Client: The target is a response regulatory domain-containing protein from Chitinophagaceae.

Its sequence is: MQFSGHSKRLILLAEDDIDDQELLENAFSEIDPTWQLVCIPNGRKFIKYLESIEDKELPVLMILDYNIPELTGVEIVEELNDQSRYLGIPKIIWSTSSSPVFKARSIELGVVDYITKPSDLASFLTIAKYMLSFVKEA

The starting nanobody is: QVQLVESGGGLVQAEGSLRLSCLVSGDLFAFAALGWYRQAPGKQREFVARILMSDTASYADSVRGRFTISKDNSKKTLYLQMGSLQPEDTAVYYCRLGILLSYWGQGTQVTVSS

Predicted starting complex, target first:
């Protein structure tokens, strides 16, 4: 049980593709409907959302599409890394690209993993389970 | 169901090498964090190495530079190449597949004689 003043089941998603948003929402709900997914389709708005909430409202996981408007997923991580408030929150970058350069850059910035978006709908449930494996529920 | 079968353990002299393998059944191999853990007699199981979906590897400090984790998705096999082995590396080595739940193999014994 997480009663330390953080949101115990909030996942924050930077993603502008409506289909990907819905597929992840459905997958998390299927695993456990108490997971709360907040989707923000713009990198700058993602940062502003975080600035608008208190530490106890911070997400337990961030999932960042590599390509979203205004700030890319990597650029979001770069801005968050300047602030100790966000360093303990696991961050995943996910992308349609399997580029080794994108993977290496993302890992260098301290994301917990880089995930290539699946091409088949059946894999979204398995991917969501994998993403949740990084949540620190201590 | 997912089954993990380790192999490649045995008796080896100090400074020697061994390669462990873990064959994983089922379709979860490509979508999981895969790892090696070890347990020496009278001690708690400890982390050795982990490889992620992205192929990013991480290691315990005690084995960094001596051990290399790798995987072959086509063979659904996880590997641990162990070099410069020391008596302190003596343990049962376990393969782990991690997604939401953890799946473990039965372990393979590695014994390093001085």
């Amino acid at each position: 049980m997480q009663f330390s003043g953080h949101s115990k089941r909030l996942i924050l998603l930077a993603e502008d593709d409506i289909d990907d948003q819905e597929l992840l929402e459905n997958a998390f709900s299927e695993i456990d409907p108490t997971w709360q997914l907040v989707c923000i389709p713009n990198g700058r708005k993602f940062i502003k959302y975080l600035e608008s909430i208190e530490d106890k409202e911070l997400p337990v996981l961030m999932i960042l599409d590599y390509n979203i408007p205004e700030l890319t997923g990597v650029e979001i991580v770069e801005e968050l890394n300047d602030q100790s408030r966000y360093l303990g929150i696991p961050k995943i970058i996910w992308s349609t690209s399997s580029s080794p350069v994108f993977k290496a850059r993302s890992i260098e910035l301290g994301v917990v993993d880089y995930i290539t978006k699946p091409s088949d709908l059946a894999s979204f449930l398995t991917i969501a389970k994998y993403m949740l494996s990084f949540v620190k529920e201590a | 169901q997912v089954q993990l079968v380790e192999s490649g353990g045995g008796l080896v002299q100090a400074e020697g090498s061994l390669r462990l393998s873990c064959l994983v059944s089922g379709d979860l191999f490509a979508f999981a964090a895969l790892g090696w853990y070890r347990q020496a007699p009278g001690k708690q199981r400890e982390f050795v190495a982990r490889i992620l979906m992205s192929d990013t590897a991480s290691y315990a400090d005690s084995v960094r530079g001596r051990f290399t984790i790798s995987k072959d998705n086509s063979k659904k096999t996880l590997y641990l190449q162990m070099g410069s082995l020391q008596p302190e590396d003596t343990a049962v080595y376990y393969c782990r597949l991690g997604i939401l739940l953890s799946y473990w193999g039965q372990g393979t014994q590695v014994t390093v004689s001085s």

Consultant: The structures and outcomes discussed here are computed predictions, plausible but not verified by measurement.

Client: Numbering sequentially along each chain, what do the binder replacements F31L in CDR1 and I99N in CDR3 do?

Consultant: Together they bring a predicted gain, and this variant becomes the reference. Leu31 keeps the phenylalanine's contacts with target Thr126 and Ile127 but gives up Ser123. Asn99 still lies against target Lys129 and Tyr130, losing the isoleucine's contact with Thr126. A polar amide may suit the neighborhood of a lysine, but neither replacement can be credited alone.

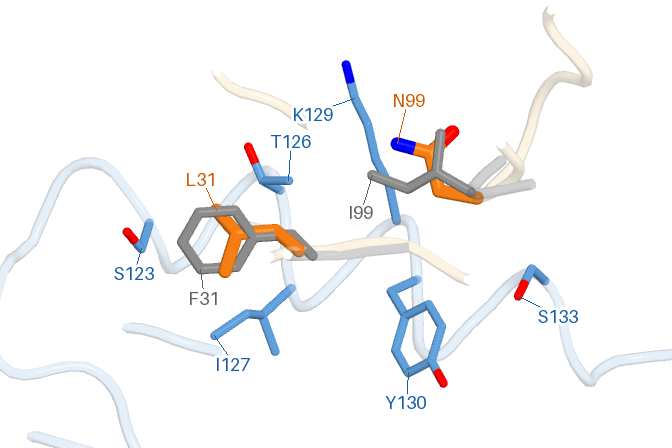
F31L and I99N near target Thr126, Ile127, Lys129 and Tyr130, with old side chains gray, new ones orange and target residues blue. Only one of the repeated predictions is pictured each time, with dashes for its possible hydrogen bonds; the text follows the consensus of the predictions, so the two can differ.

Client: What about L31R?

Consultant: It ranks far worse than the reference. Binder Leu31 rests on Thr126 and Ile127 of a target helix, whereas the arginine variant has no reliable placement on the target. A charged group is probably a poor partner for this largely nonpolar patch.

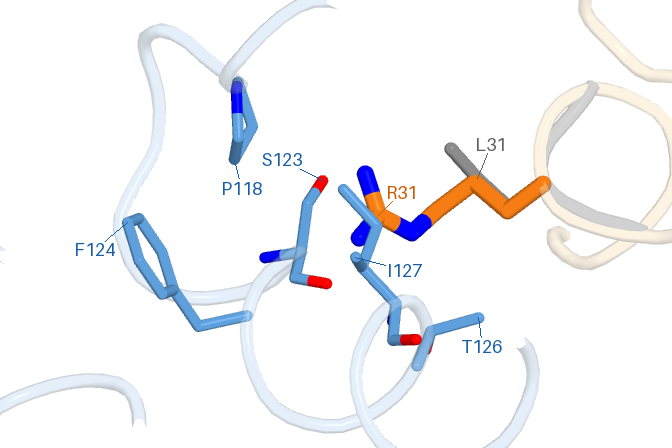
L31R overlaid on the reference pose, near target Ser123, Thr126 and Ile127.

Client: How does G98H, in CDR3, fare?

Consultant: It is computed to be favorable and joins the reference. Binder Gly98 only grazes target Tyr130, and histidine adds a similarly light touch on Ser133. Such faint contacts hardly explain the gain. Filling a little space or making the loop less flexible might contribute.

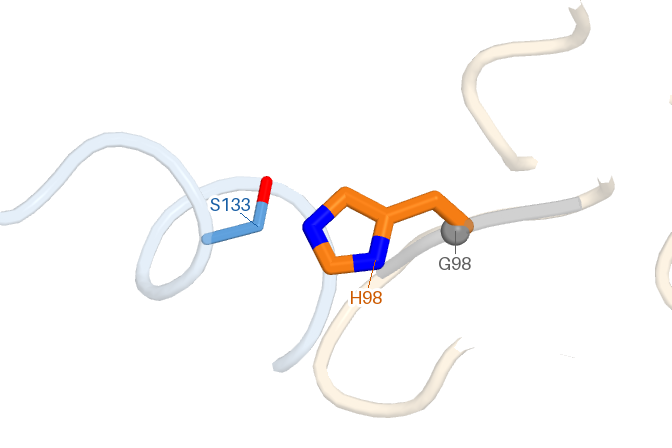
G98H beside target Ser133.

Client: And L31A together with S54N, in CDR2?

Consultant: The pair gives a large predicted loss, with no dependable binding pose. In the reference, binder Leu31 covers target Thr126 and Ile127, while binder Ser54 hydrogen-bonds to Asp113 and rests against Tyr114 on a target strand. Alanine may be too short for the first job, or asparagine the wrong shape for the second.

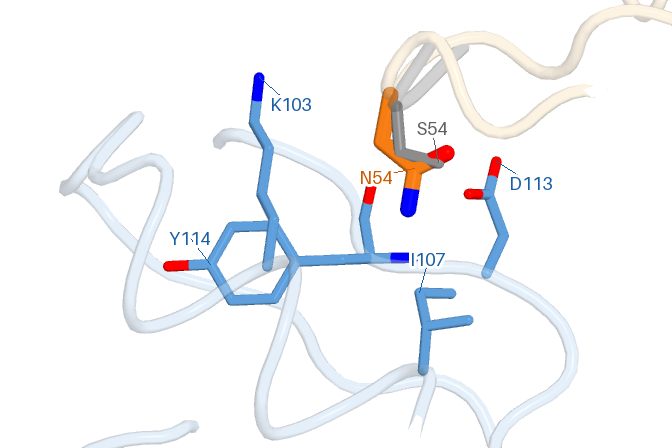
S54N overlaid on the reference pose, near target Asp113 and Tyr114.

Client: What happens with A32I in CDR1?

Consultant: That is predicted to be severely damaging. Binder Ala32 just brushes target Tyr130, and with isoleucine the arrangement of the complex becomes uncertain. A light contact need not mean spare room: the branched side chain may crowd the tyrosine or the binder's own loops.

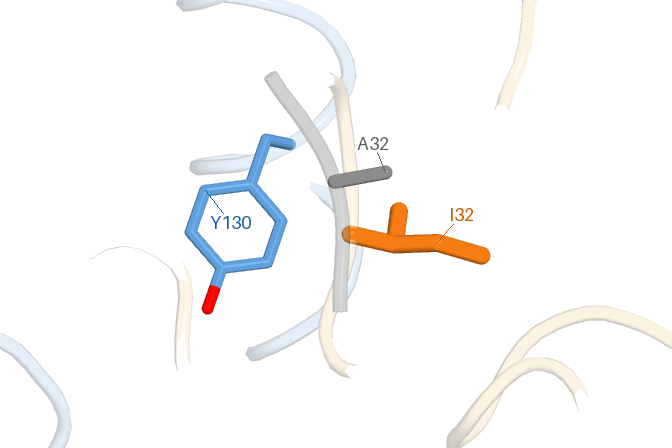
A32I beside target Tyr130.

Client: Suppose L31V is combined with S54T?

Consultant: The variant ranks far worse and has no convincing pose. Valine is still hydrophobic but may not reach target Thr126 and Ile127 as leucine does. Threonine keeps a hydroxyl, but its extra methyl could disturb the hydrogen bond that serine makes to target Asp113. Both changes look conservative, and either could be responsible.

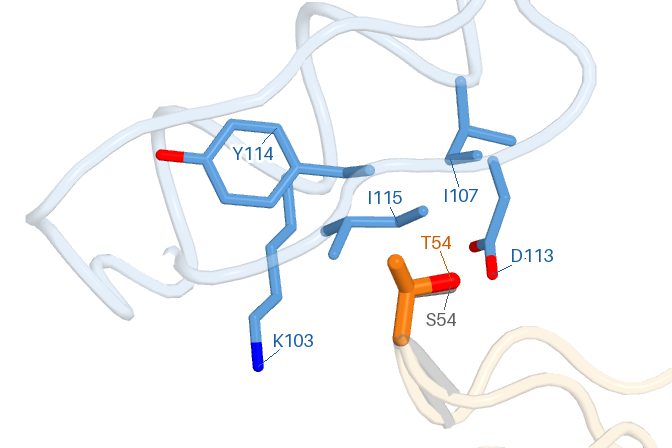
S54T overlaid on the reference pose, near target Asp113, Tyr114 and Ile115.

Client: What do S54Y and the CDR3 replacement L100F do together?

Consultant: They are computed to be highly unfavorable, leaving the binder's position unresolved. Tyrosine puts a large ring where the small binder Ser54 meets target Asp113 and Tyr114. Phenylalanine adds bulk where binder Leu100 meets target Lys129 and Leu132. Crowding is plausible at either site, and this pair alone cannot separate them.

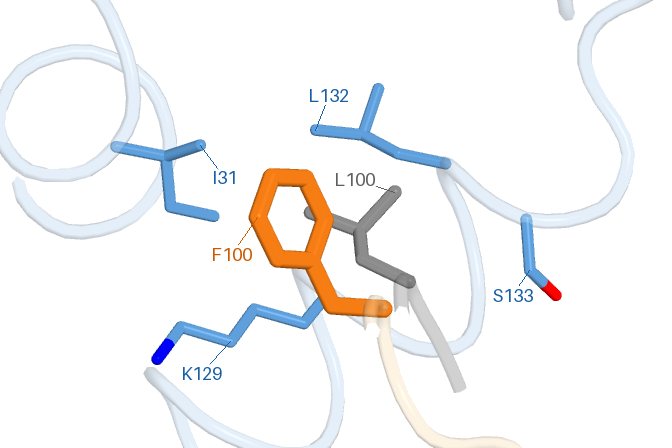
L100F overlaid on the reference pose, near target Ile31, Lys129 and Leu132.

Client: How about N99F?

Consultant: A large predicted loss follows. In the current reference, binder Asn99 lies against target Lys129 and Tyr130, and its backbone hydrogen-bonds to target Ser133. No trustworthy pose emerges with phenylalanine, whose ring may be too large to let the loop sit against this helix.

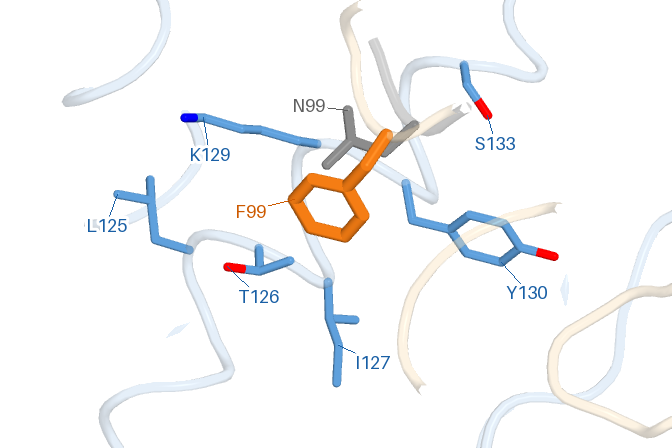
N99F overlaid on the reference pose, near target Lys129, Tyr130 and Ser133.

Client: What does L100F do by itself?

Consultant: It ranks worse. Binder Phe100 keeps the leucine's contacts with target Lys129 and Leu132 and also reaches the target's Ile31, so the contacts do not explain the loss. The setback is milder than with S54Y alongside, which suggests that the tyrosine adds harm of its own.

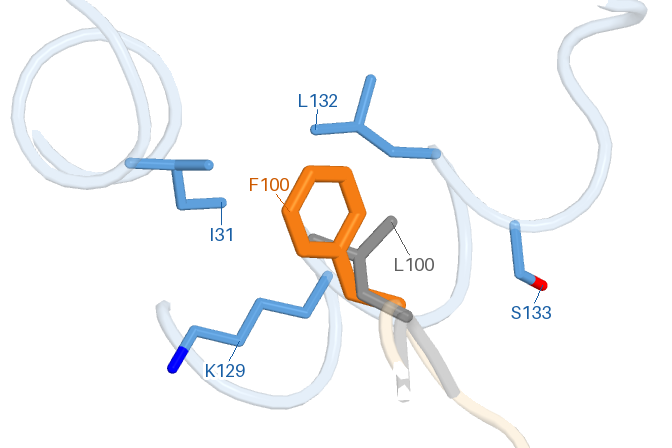
L100F among target Ile31, Lys129, Leu132 and Ser133.

Client: And M53E, in CDR2, with N99Q?

Consultant: This combination is predicted to be very damaging, and it yields no reliable complex. Binder Met53 normally leans on target Tyr130, while its backbone hydrogen-bonds to that residue and to Asp113. Glutamate would bring a negative charge near the aspartate, and the longer glutamine might unsettle the fit at target Lys129 and Tyr130. Their shares of the loss are unknown.

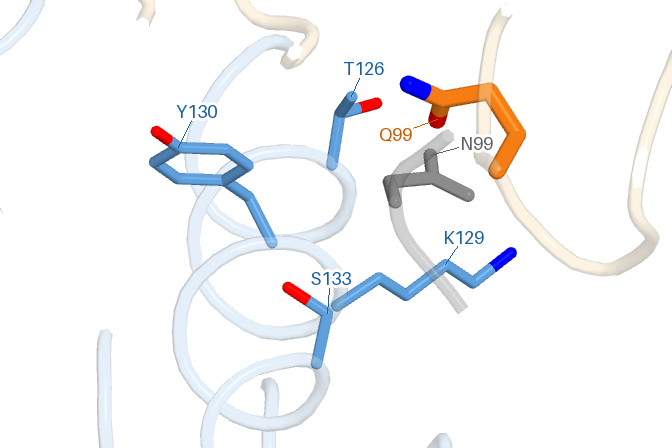
N99Q overlaid on the reference pose, near target Lys129, Tyr130 and Ser133.

Client: Where does S54R with N99K rank?

Consultant: Far worse than the reference, with no clear docking arrangement. Both replacements exchange a compact polar side chain for a long, positive one. Binder Lys99 could be repelled by target Lys129, which the asparagine touches, and binder Arg54 may not fit where serine bonds to target Asp113.

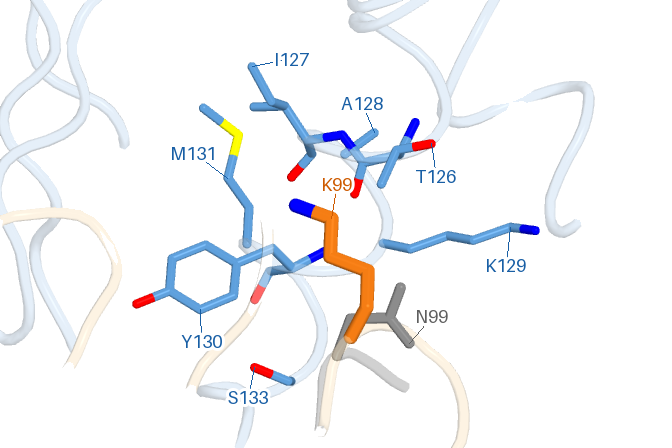
N99K overlaid on the reference pose, near target Thr126, Lys129 and Tyr130.

Client: What is the prediction for N99S?

Consultant: It is computed to be unfavorable. Serine hydrogen-bonds to the backbone of target Tyr130, but the asparagine's packing against Lys129 and Tyr130 disappears, as does its backbone bond to target Ser133. Binder Met53 also loses its backbone bond to target Tyr130. The new bond apparently does not repay losses that extend into another loop.

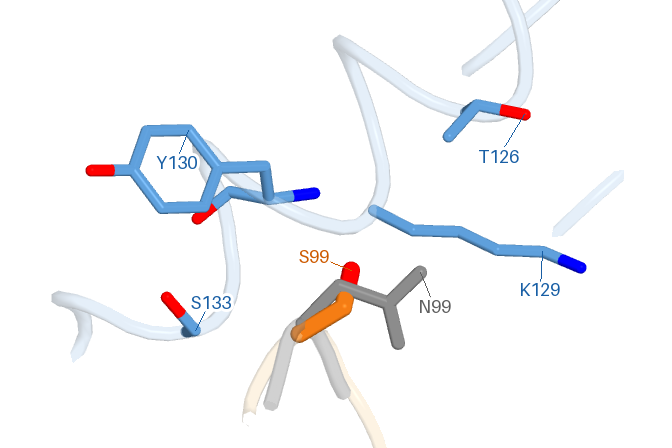
N99S beside target Lys129, Tyr130 and Ser133.

Client: And for M53H?

Consultant: That is a predicted loss. Histidine retains the methionine's backbone bonds to target Asp113 and Tyr130 and its packing against Tyr130. It adds contact with target Ile115 and a hydrogen bond to the backbone of Thr116. These contacts do not account for the result, though partly burying a polar ring may carry a cost.

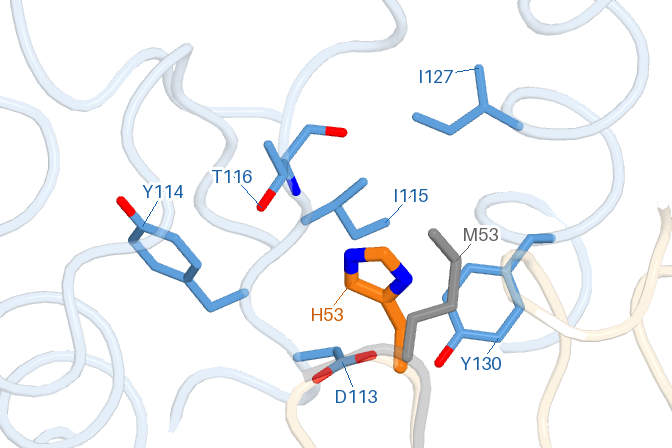
M53H among target Asp113, Ile115, Thr116 and Tyr130.

Client: What comes of changing two CDR2 neighbors, with L52I and M53F?

Consultant: The variant ranks far worse, and its pose is uncertain. In the reference, binder Leu52 sits against target Asp113, next to the backbone bonds made by binder Met53. Branching closer to the backbone at 52, or a rigid ring replacing flexible methionine at 53, could push that stretch out of line.

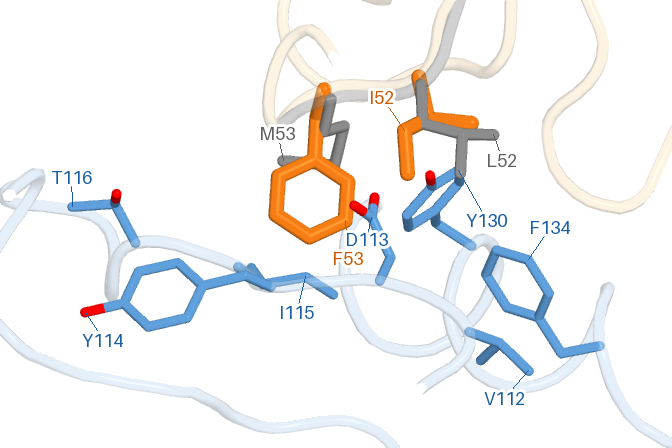
L52I and M53F overlaid on the reference pose, near target Asp113, Ile115 and Tyr130.

Client: How does S54R do alone?

Consultant: It is predicted to be severely damaging, even with binder Asn99 intact. Arginine could in principle pair with target Asp113, yet no credible pose emerges. The serine's hydrogen bond to Asp113 and contact with target Tyr114 probably depend on its small size, which fits every larger residue tried here.

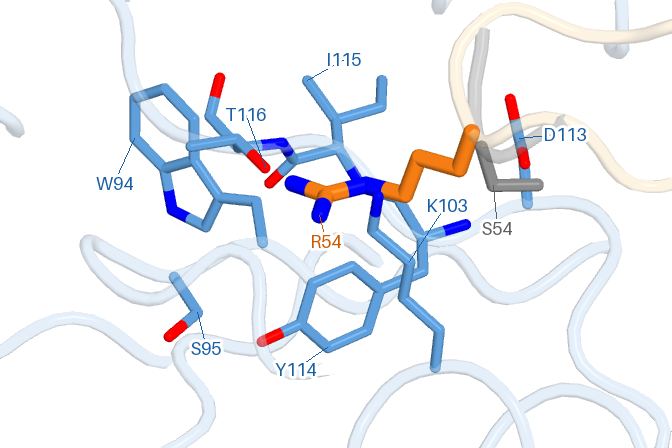
S54R overlaid on the reference pose, near target Lys103, Asp113 and Tyr114.

Client: What about N99P?

Consultant: The predicted loss is large, and the binder cannot be placed with confidence. Proline restricts the backbone and removes its amide hydrogen. That may disrupt the loop shape that lets binder Asn99 bond to target Ser133 and lie against Lys129 and Tyr130.

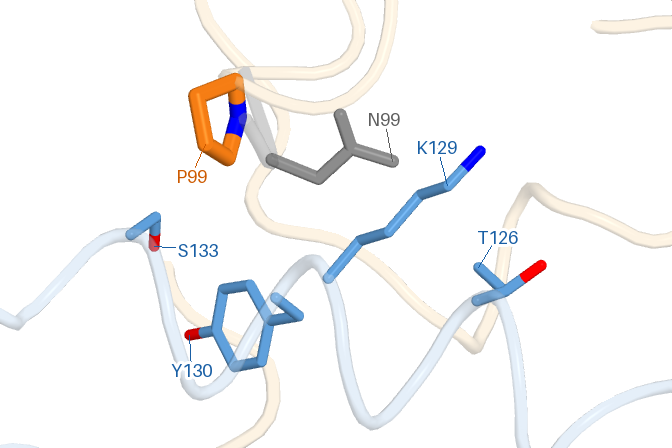
N99P beside target Lys129, Tyr130 and Ser133.

Client: And L52R paired with M53F?

Consultant: This is computed to be strongly unfavorable. Arginine replaces the leucine that touches target Asp113, but there is no dependable pose to support a salt bridge. Both variants containing binder Phe53 fare badly, so a ring in place of methionine against target Tyr130 is a suspect, although no variant isolates it.

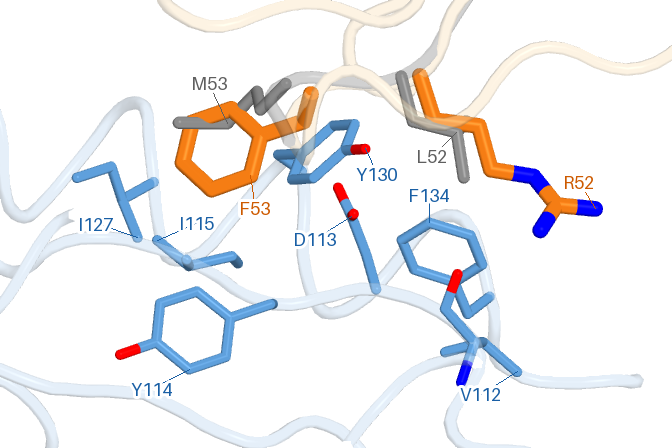
L52R and M53F overlaid on the reference pose, near target Asp113, Tyr130 and Phe134.

Client: What do L31M and the CDR3 replacement L101D do?

Consultant: They are predicted to be advantageous, and both enter the reference. Binder Met31 keeps the leucine's contacts with target Thr126 and Ile127 and regains Ser123, perhaps because a long, flexible side chain can follow the helix surface. Binder position 101 has no persistent target contact as leucine or aspartate, so any effect there is probably indirect. The gain belongs to the pair.

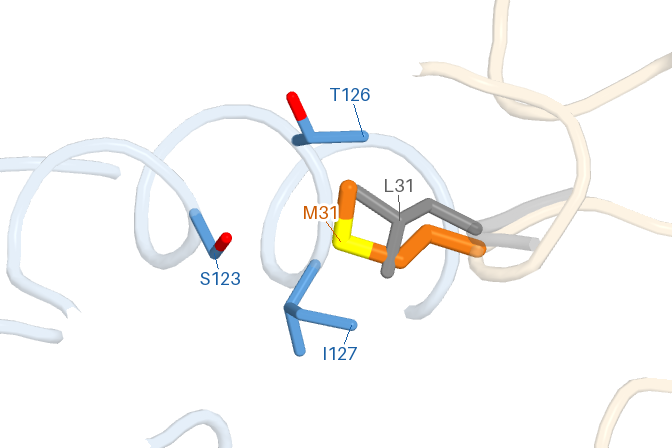
L31M beside target Ser123, Thr126 and Ile127.

Client: Which design is best overall?

Consultant: The one carrying F31M, G98H, I99N and L101D relative to the start. It ranks far better than the starting nanobody, and its interface is predicted with confidence.

Its sequence is: QVQLVESGGGLVQAEGSLRLSCLVSGDLFAMAALGWYRQAPGKQREFVARILMSDTASYADSVRGRFTISKDNSKKTLYLQMGSLQPEDTAVYYCRLHNLDSYWGQGTQVTVSS

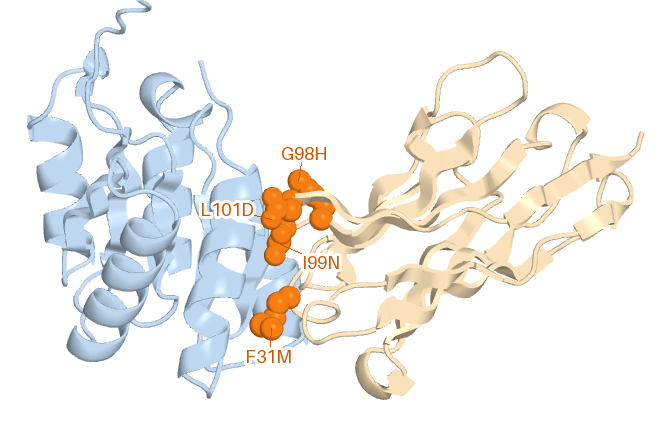
The whole final complex, with the target pale blue, the binder pale orange and side chains that differ from the start as orange spheres.

Client: So what does this target want from a binder?

Consultant: The predictions favor a binder that holds both the target strand around Asp113 and the helix spanning Ser123 to Ser133. On the strand, they favor keeping binder Leu52 against Asp113 and a small hydroxyl side chain, Ser54, to hydrogen-bond with it. Flexible, nonpolar Met53 bridges strand and helix, touching target Ile115, Ile127 and Tyr130 while its backbone bonds to Asp113 and Tyr130.

Along the helix, they favor a fairly long hydrophobic residue at binder position 31, methionine in the best design. In CDR3, they favor His98 against target Ser133, the compact amide of Asn99 against target Lys129 and Tyr130, and aliphatic Leu100 against target Lys129 and Leu132.

Single replacements in the binder argue against arginine at 31 or 54, isoleucine at 32, histidine at 53, phenylalanine at 99 or 100, and serine or proline at 99. Short residues at 31 and the other replacements tried at 52, 53, 54 and 99 also look risky, though that evidence comes only from pairs. In these predictions, fitting size and shape seems to matter more than adding contacts.